# Editing a nanobody against a LytTR-type domain

The target was an HTH LytTR-type domain-containing protein from Betaproteobacteria, and the sequence used may represent only one domain of it. The modelled binding site lay mostly on β-strands, where hydrophobic side chains sat among polar and acidic ones.

Target sequence: MESAIGWEAAHRGPESTSKRRRLALKSGSRTFLVDVEQVDWVEAAGNYLVFHAGRERYTVRLTMREMEPRLAAANIVRIHKSTFVNLDRVKSIEPIHAGDHLVTLQDGTELVMSRTYRPRVNAALFLDDSPR

Starting nanobody: QVQLQESGGGLVQAGGSLRLSCAASGSVTSNNAMGWYRQAPGKQREFVAISAGTHPAYAGSVKGRFTISRDNAKNTVYLQMNSLEPEDTAVYYCNVKRGGVDYWGQGTQVTVSA

This is the structural model for those sequences.
Amino acid sequence: MESAIGWEAAHRGPESTSKRRRLALKSGSRTFLVDVEQVDWVEAAGNYLVFHAGRERYTVRLTMREMEPRLAAANIVRIHKSTFVNLDRVKSIEPIHAGDHLVTLQDGTELVMSRTYRPRVNAALFLDDSPR
Amino acid sequence: QVQLQESGGGLVQAGGSLRLSCAASGSVTSNNAMGWYRQAPGKQREFVAISAGTHPAYAGSVKGRFTISRDNAKNTVYLQMNSLEPEDTAVYYCNVKRGGVDYWGQGTQVTVSA
Repeated sequence: MESAIGWEAAHRGPESTSKRRRLALKSGSRTFLVDVEQVDWVEAAGNYLVFHAGRERYTVRLTMREMEPRLAAANIVRIHKSTFVNLDRVKSIEPIHAGDHLVTLQDGTELVMSRTYRPRVNAALFLDDSPR
Repeated sequence: QVQLQESGGGLVQAGGSLRLSCAASGSVTSNNAMGWYRQAPGKQREFVAISAGTHPAYAGSVKGRFTISRDNAKNTVYLQMNSLEPEDTAVYYCNVKRGGVDYWGQGTQVTVSA
């Protein structure tokens, strides 16, 4: 439930926390409300996605296809057929071999970005997507 | 700091198989990329395979013959090498990428005889 904020007639202010984009991640019998901006990266594991948010891991029955448009709105983009990454968490990107790249996150996590996904990641980061 | 101990190298005939192991010590976690490179006499070190996240990547010359796998509980990466050819003869180096820095093992010799 949301109500207007008396000290601001605007559309933001203290209520911005309650309007924060949260994911309802059902894992077993529990539902976790996770601020999407706290998600660092997501991986597919069988019929499940594992959401990595700091030290927390949420294993939920969802597909990459179901989640892609919802995560893209929060700058969390697909870098591999089985991996999303929060671009706000990326420290560096460097080539590995044959167009594949290693994506290093601020916390030191290293992930493979396949060449298929490179153009969309480069566009989201305003990088030169020239093959070399 | 990170220290890497390779094992499993040796002499094998063409068509044979070997399995390399590399145990990492220190602050290596499942989040860190681990992989294999190799250097043949007179050549530059070249990429072989990397395990990072949910999918590995391979050099074209070894794809289909080599398989990288990882035991995160032991901080150990493996390289199963099948259908070995004399051109696979090299010193194989374990690599860990941590925070954008490469750490290297001492290497293990693989020799494939005709």

All structures and effects on binding described here came from computation, and none was measured. Residues are numbered sequentially along each chain, not by an antibody scheme.

The starting nanobody met the target through its three complementarity-determining regions (CDRs) and through framework residue Phe47, which rested on target Ile96 and His97. Each trial edited the best design so far, called the template.

## Trial 1: T54V

Binder Thr54, in CDR2, lay against target Glu43. Replacing its hydroxyl with a methyl group left predicted binding about the same, and the template was kept. The variant could not be placed reliably, so its contacts offered no explanation.

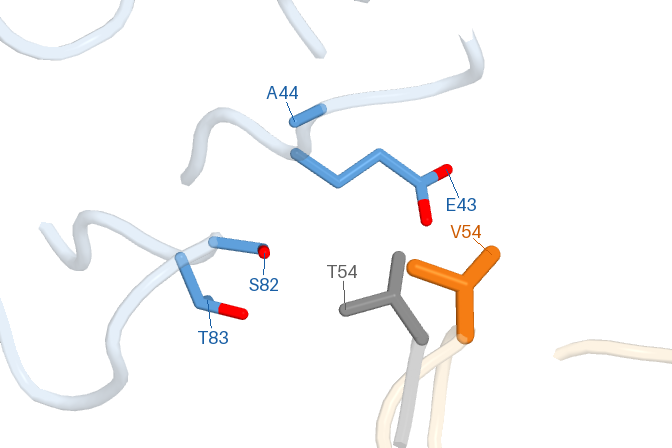
T54V is shown with target Glu43, Ala44, Ser82 and Thr83, with the old side chain gray, the new one orange and target residues blue. Only one of the repeated predictions is pictured each time, with dashes for its possible hydrogen bonds; only those that persist from model to model count as bonds in the text.

## Trial 2: I50L

Binder Ile50, in CDR2, packed against target Ile96. The leucine variant came out level in the prediction and was set aside. Leucine kept the same contact, suggesting that either hydrophobic isomer suited this spot.

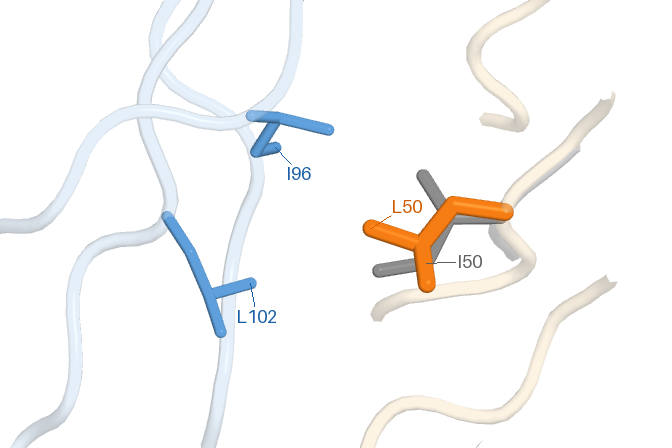
I50L is shown with target Ile96 and Leu102.

## Trial 3: K97E+G99Y

In CDR3, binder Lys97 touched target Leu102, while Gly99 had no consistent partner. The pair was predicted to weaken binding and was dropped. No dependable pose emerged. A new negative charge near target Glu94 and Glu110 may have been unfavorable, but the bulky tyrosine could also have been responsible.

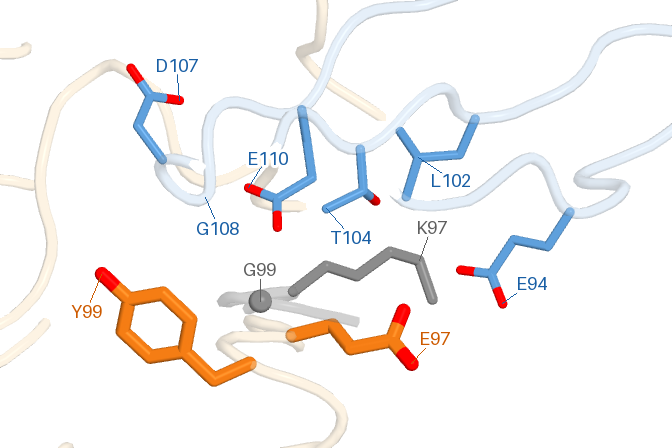
K97E+G99Y is overlaid on the template's pose beside target Glu94, Leu102, Thr104, Asp107, Gly108 and Glu110.

## Trial 4: H55N+R98L

Binder His55, in CDR2, lay against target His80 and Ser82 and hydrogen-bonded to the serine. Binder Arg98, in CDR3, grazed target Glu110. The variant came out ahead in the prediction and became the template.

Asn55 contacted target His80 and Val112 and hydrogen-bonded to both Ser82 and Thr83, whereas binder Leu98 made no lasting contact. The compact amide plausibly fitted these hydroxyl groups better than the ring had, although neither edit was tested alone.

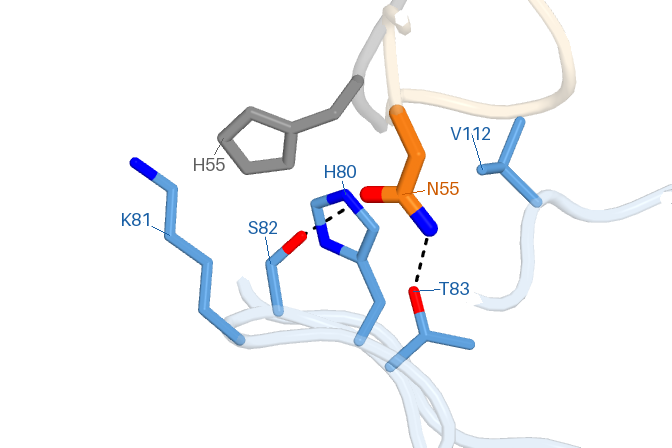
H55N is shown with target His80, Lys81, Ser82, Thr83 and Val112.

## Trial 5: A33F+I50M

Binder Ala33, in CDR1, sat against target Leu102 and Glu110, with its backbone hydrogen-bonded to the glutamate. Binder Ile50 touched target Ile96. These edits were predicted to destabilize the complex greatly and were discarded. The pose became uncertain. A phenyl ring may have been too large for alanine's place, though methionine's share was unknown.

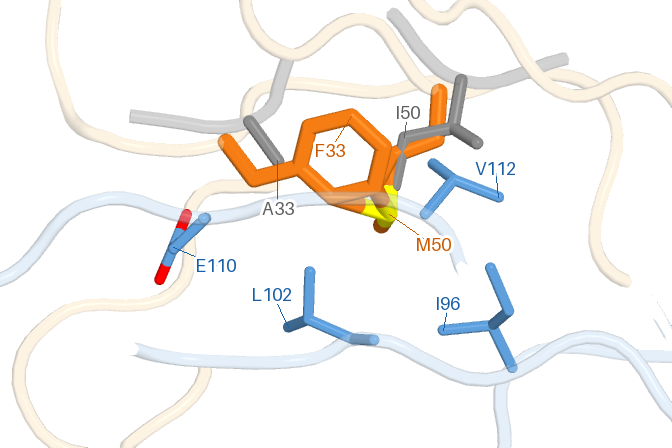
A33F+I50M is shown with target Ile96, Leu102, Glu110 and Val112.

## Trial 6: A33S+T54G

Binder Ala33 contacted target Leu102 and Glu110, and in this template binder Thr54 hydrogen-bonded to target Glu43. Predicted binding hardly changed, so the template stood. Ser33 kept the backbone bond to target Glu110 and added one from its side chain, while Gly54 only brushed the target. A gain at one position may have offset a loss at the other.

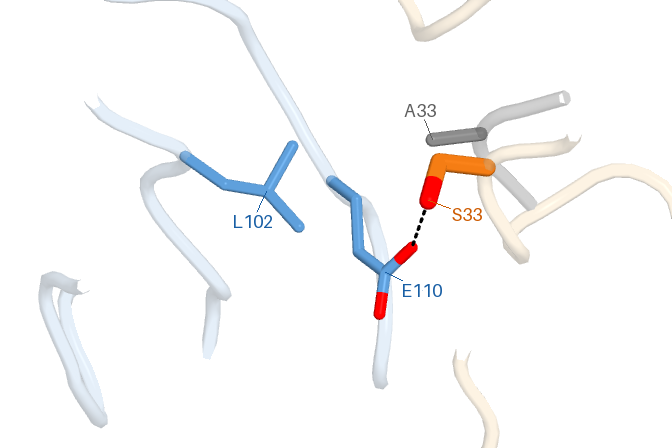
A33S is shown with target Leu102 and Glu110.

## Trial 7: A52T+T54V

In CDR2, binder Ala52 touched target Leu111, and binder Thr54 bonded to target Glu43. By the model, the variant was about as likely to bind as the template, which was retained.

Thr52 reached target Glu110 and Leu111, and Val54 met target Trp41, Glu43 and Leu111. Binder Asn55 traded its bond to target Ser82 for one to the backbone of Val112. The wider packing perhaps only compensated for the lost Glu43 hydrogen bond.

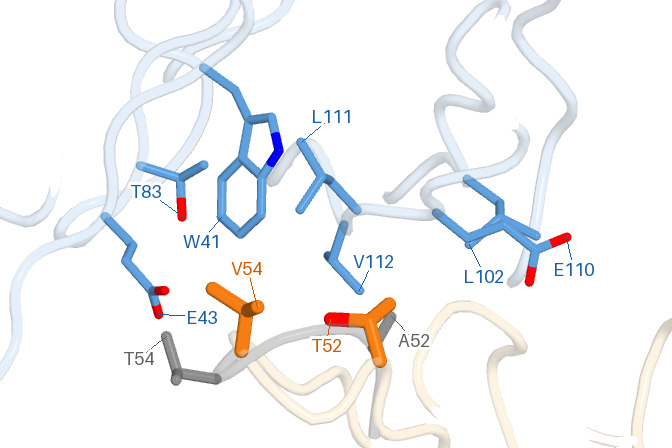
A52T+T54V is shown with target Trp41, Glu43, Thr83, Leu102, Glu110, Leu111 and Val112.

## Trial 8: N32Y+A33K

In CDR1, binder Asn32 skimmed target Glu110, while binder Ala33 nestled against target Leu102 and Glu110. The variant was a far poorer predicted binder and was not kept. It had no reliable pose. As in trial 5, crowding at position 33 was a reasonable suspect, but a second edit again clouded the inference.

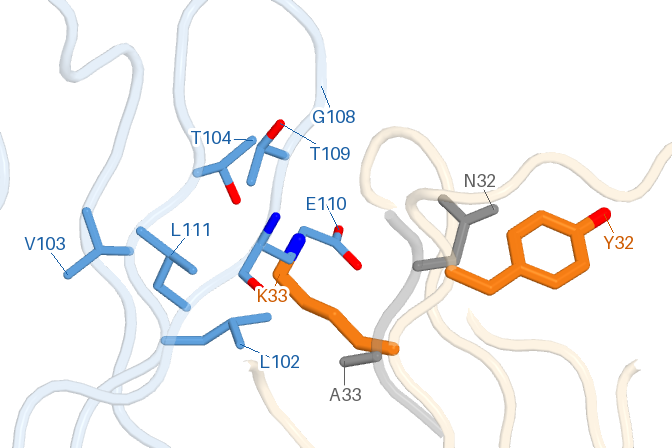
N32Y+A33K is overlaid on the template's pose beside target Leu102, Val103, Thr104, Gly108, Thr109, Glu110 and Leu111.

## Trial 9: T54V+N55D

Binder Thr54 bonded to target Glu43, and binder Asn55 to target Ser82 and Thr83. The edits had little predicted effect, leaving the template in place. Val54 still touched target Glu43, and Asp55 hydrogen-bonded to target His80 and Ser82. This polar patch apparently accepted another side chain of asparagine's size, even a charged one.

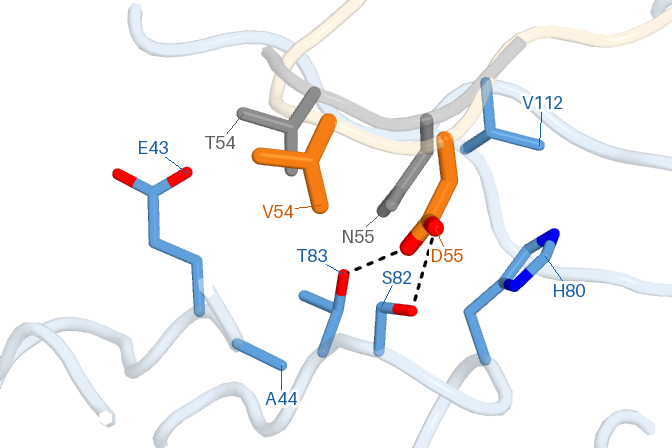
T54V+N55D is shown with target Glu43, Ala44, His80, Ser82, Thr83 and Val112.

## Trial 10: P56S

Binder Pro56, in CDR2, made only glancing contact with target His80. Serine was predicted to stabilize the complex and was carried forward.

Ser56 itself only grazed target His80 and Val112, but its neighbors changed. Binder Asn55 exchanged its bond to target Ser82 for one to the Val112 backbone, and binder Ala57 gained contact with target Asp100. Because proline restricts the backbone, its removal may have let the loop settle more favorably.

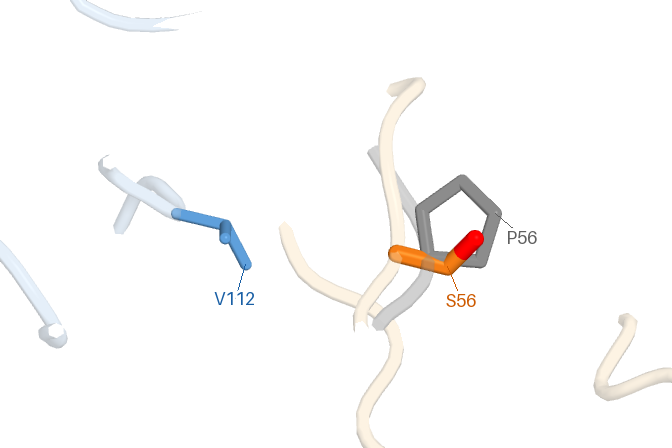
P56S is shown with target Val112.

## Trial 11: A59Y

Binder Ala59, in CDR2, scarcely reached target His97. Tyrosine came out behind in the prediction, so alanine stayed. The ring did pack against target His97, and the contacts therefore did not explain the loss.

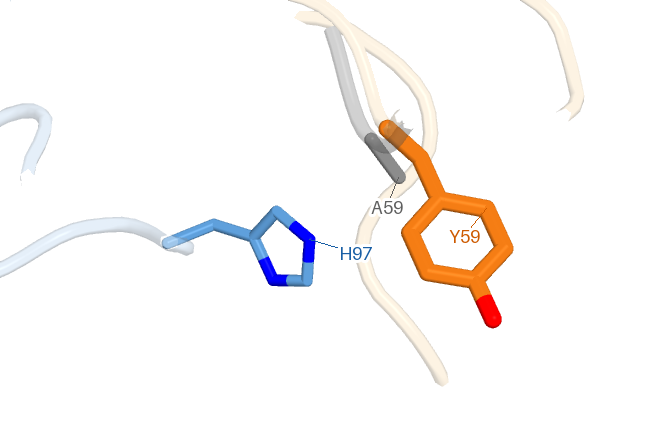
A59Y is shown with target His97.

## Trial 12: A52T

Binder Ala52 rested on target Leu111. Threonine, now introduced alone, was predicted to strengthen binding and entered the template.

Thr52 packed against target Glu110 and Leu111, binder Thr54 gained target Trp41 and Leu111, and binder Ala33 settled against target Leu102. In exchange, Thr54 lost its hydrogen bond to target Glu43, and binder Asn31 lost its contact with target Thr109 and its backbone bond to Glu110. Closer packing around the small branched side chain seemed to outweigh these losses.

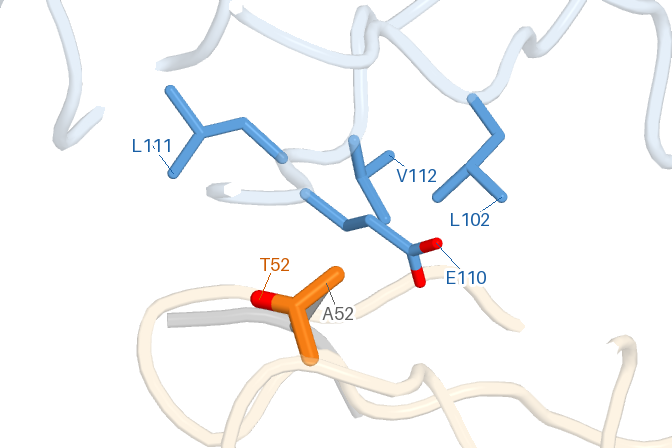
A52T is shown with target Leu102, Glu110, Leu111 and Val112.

## Trial 13: N55W+S56N

Binder Asn55 lay among target His80, Leu111 and Val112, bonding to Thr83 and the Val112 backbone. The backbone of binder Ser56 now bonded to target His80. The variant was far less likely to bind, by the model, and was dropped. Its placement was uncertain. Tryptophan probably could not reproduce the amide's close polar fit, although S56N may have contributed.

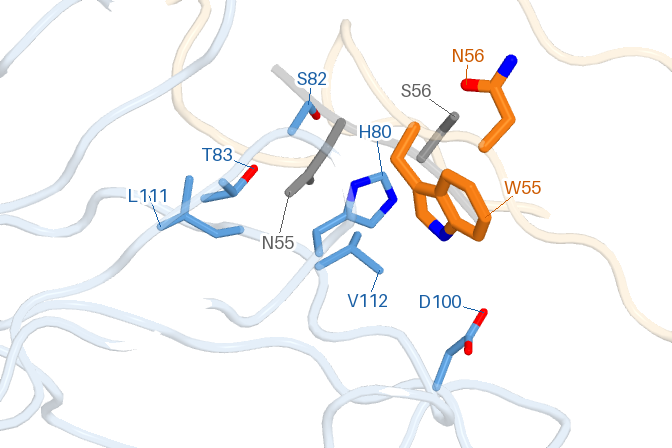
N55W+S56N is shown with target His80, Ser82, Thr83, Asp100, Leu111 and Val112.

## Trial 14: A33S+T54V

Binder Ala33 touched target Leu102 and bonded through its backbone to Glu110, while binder Thr54 contacted target Trp41, Glu43 and Leu111. The variant was a better predicted binder and became the template.

Ser33 added a side-chain hydrogen bond to target Glu110, Val54 kept the hydrophobic partners Trp41 and Leu111, and binder Ala57 gained target Val112. Both edits looked chemically suitable, but neither could be credited alone. Each had appeared in neutral variants earlier, suggesting that their value depended on the surrounding residues.

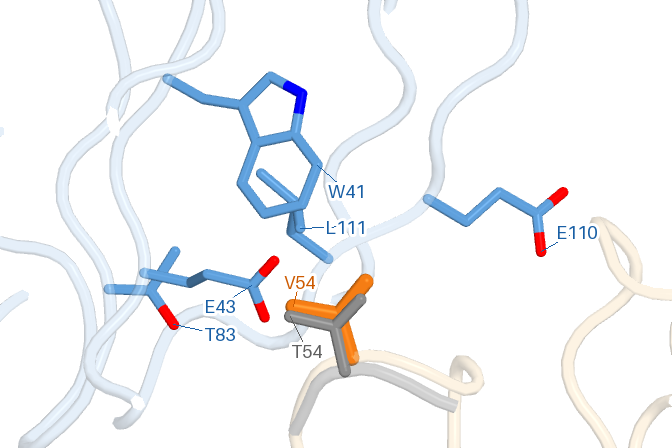
T54V is shown with target Trp41, Glu43, Thr83, Glu110 and Leu111.

## Trial 15: T52A

Binder Thr52 packed against target Glu110 and Leu111 and by now hydrogen-bonded to the Glu110 backbone. Restoring alanine was predicted to weaken binding sharply, so threonine stayed.

Ala52 retained only target Leu111. Binder Val54 lost target Trp41 and Leu111, and binder Asn55 also lost Leu111. New contacts at binder positions 33 and 55 did not compensate. Although earlier templates had tolerated alanine, this version of the loop appeared to rely on threonine for its position.

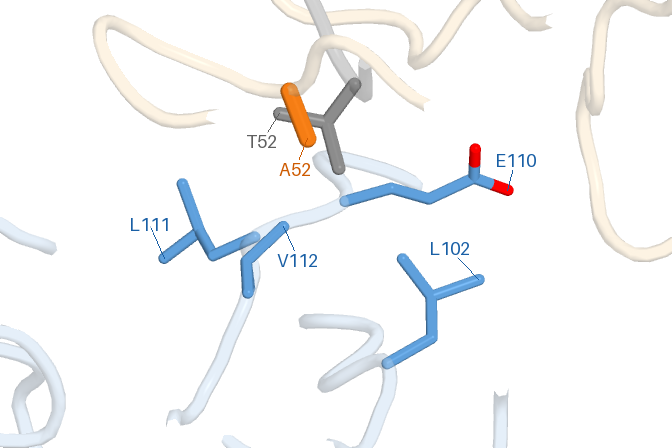
T52A is shown with target Leu102, Glu110, Leu111 and Val112.

## Trial 16: T52R

Binder Thr52 lay against the target strand carrying Glu110 and Leu111. Arginine came out far behind in the prediction and was rejected. No trustworthy pose was found. Its positive charge might have suited the glutamate, but the long side chain probably lacked room and could not replace threonine's short hydrogen-bonding group.

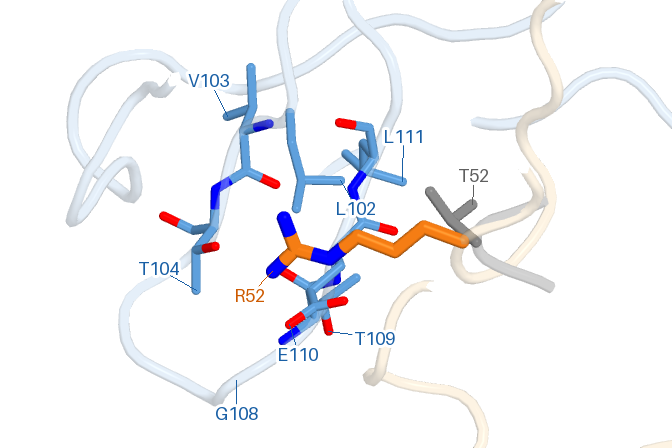
T52R is overlaid on the template's pose beside target Leu102, Val103, Thr104, Gly108, Thr109, Glu110 and Leu111.

## Trial 17: S33G+N55F

Binder Ser33 hydrogen-bonded to target Glu110, and binder Asn55 to target Thr83 and the Val112 backbone. The pair was predicted to destabilize the complex severely, and the template stood. The variant could not be positioned with confidence. Both edits removed hydrogen-bonding side chains and one added bulk, so either could have caused the loss.

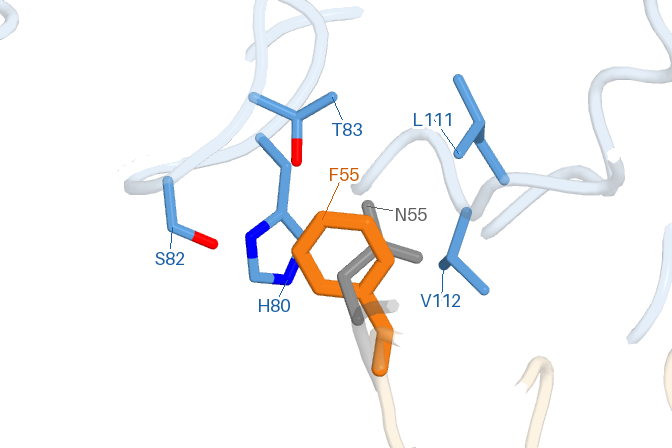
N55F is shown with target His80, Ser82, Thr83, Leu111 and Val112.

## Trial 18: T52A+K97R

Binder Thr52 engaged target Glu110 and Leu111, while binder Lys97 lightly touched target Glu94 and Leu102. The variant was a much poorer predicted binder and was not adopted.

Arg97 formed a salt bridge with target Glu94 and lay against Leu102, and binder Asn31 recovered its earlier contacts. However, binder Val54 and Asn55 lost the same packing as in trial 15. The gains apparently could not make up for removing Thr52.

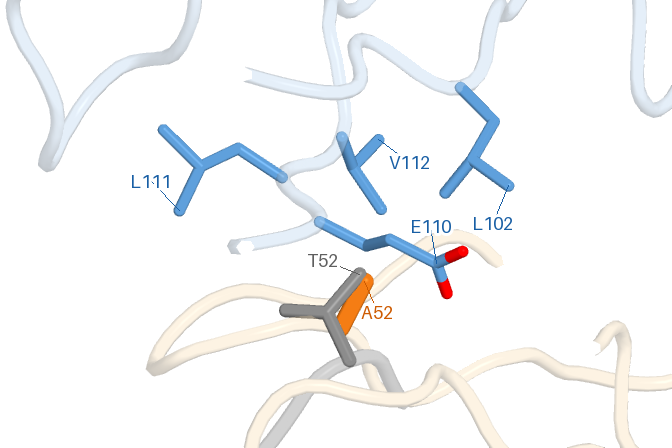
T52A is shown with target Leu102, Glu110, Leu111 and Val112.

## The design with A33S+A52T+T54V+H55N+P56S+R98L

The best design overall was the template from trial 14. It came out far ahead of the starting nanobody in the prediction, and its interface was modelled with confidence.

Final sequence: QVQLQESGGGLVQAGGSLRLSCAASGSVTSNNSMGWYRQAPGKQREFVAISTGVNSAYAGSVKGRFTISRDNAKNTVYLQMNSLEPEDTAVYYCNVKLGGVDYWGQGTQVTVSA

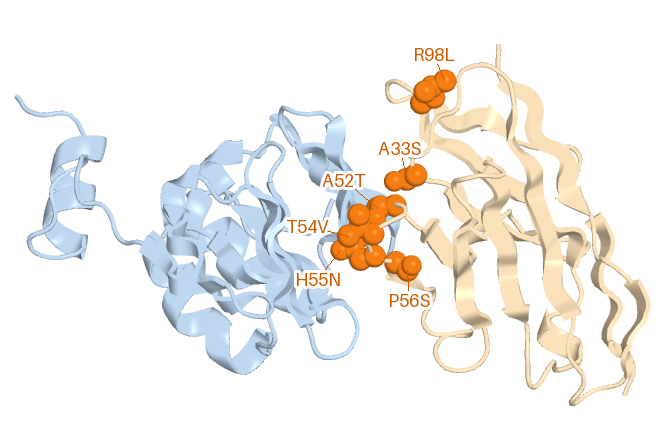
The final complex is shown with the target pale blue, the binder pale orange and the side chains that differ from the start as orange spheres.

## What this target wants from a binder

The predictions favored an interface carried mainly by CDR2, fitted against target Glu110, Leu111 and Val112. The clearest preference was for threonine at binder position 52, where it bonded to the target backbone and seemed to support binder Val54 against target Trp41 and Leu111. Position 55 favored a compact polar side chain, with asparagine bonding to target Thr83 and the Val112 backbone. At position 56, serine was preferred to proline.

Around this core, the model favored a small residue at binder position 33, where serine could hydrogen-bond to target Glu110. Hydrophobic binder residues Phe47 and Ile50 covered target Ile96, and binder Ala57 met target Asp100 and Val112, although positions 47 and 57 were never varied.

The predictions argued against alanine or arginine at binder position 52 in the final loop, and against tyrosine at 59. Bulky residues at 33 or 55 and the K97E+G99Y pair were also disfavored, though that evidence came only from combined edits. Overall, the model preferred small, closely fitting side chains whose benefit depended on their neighbors.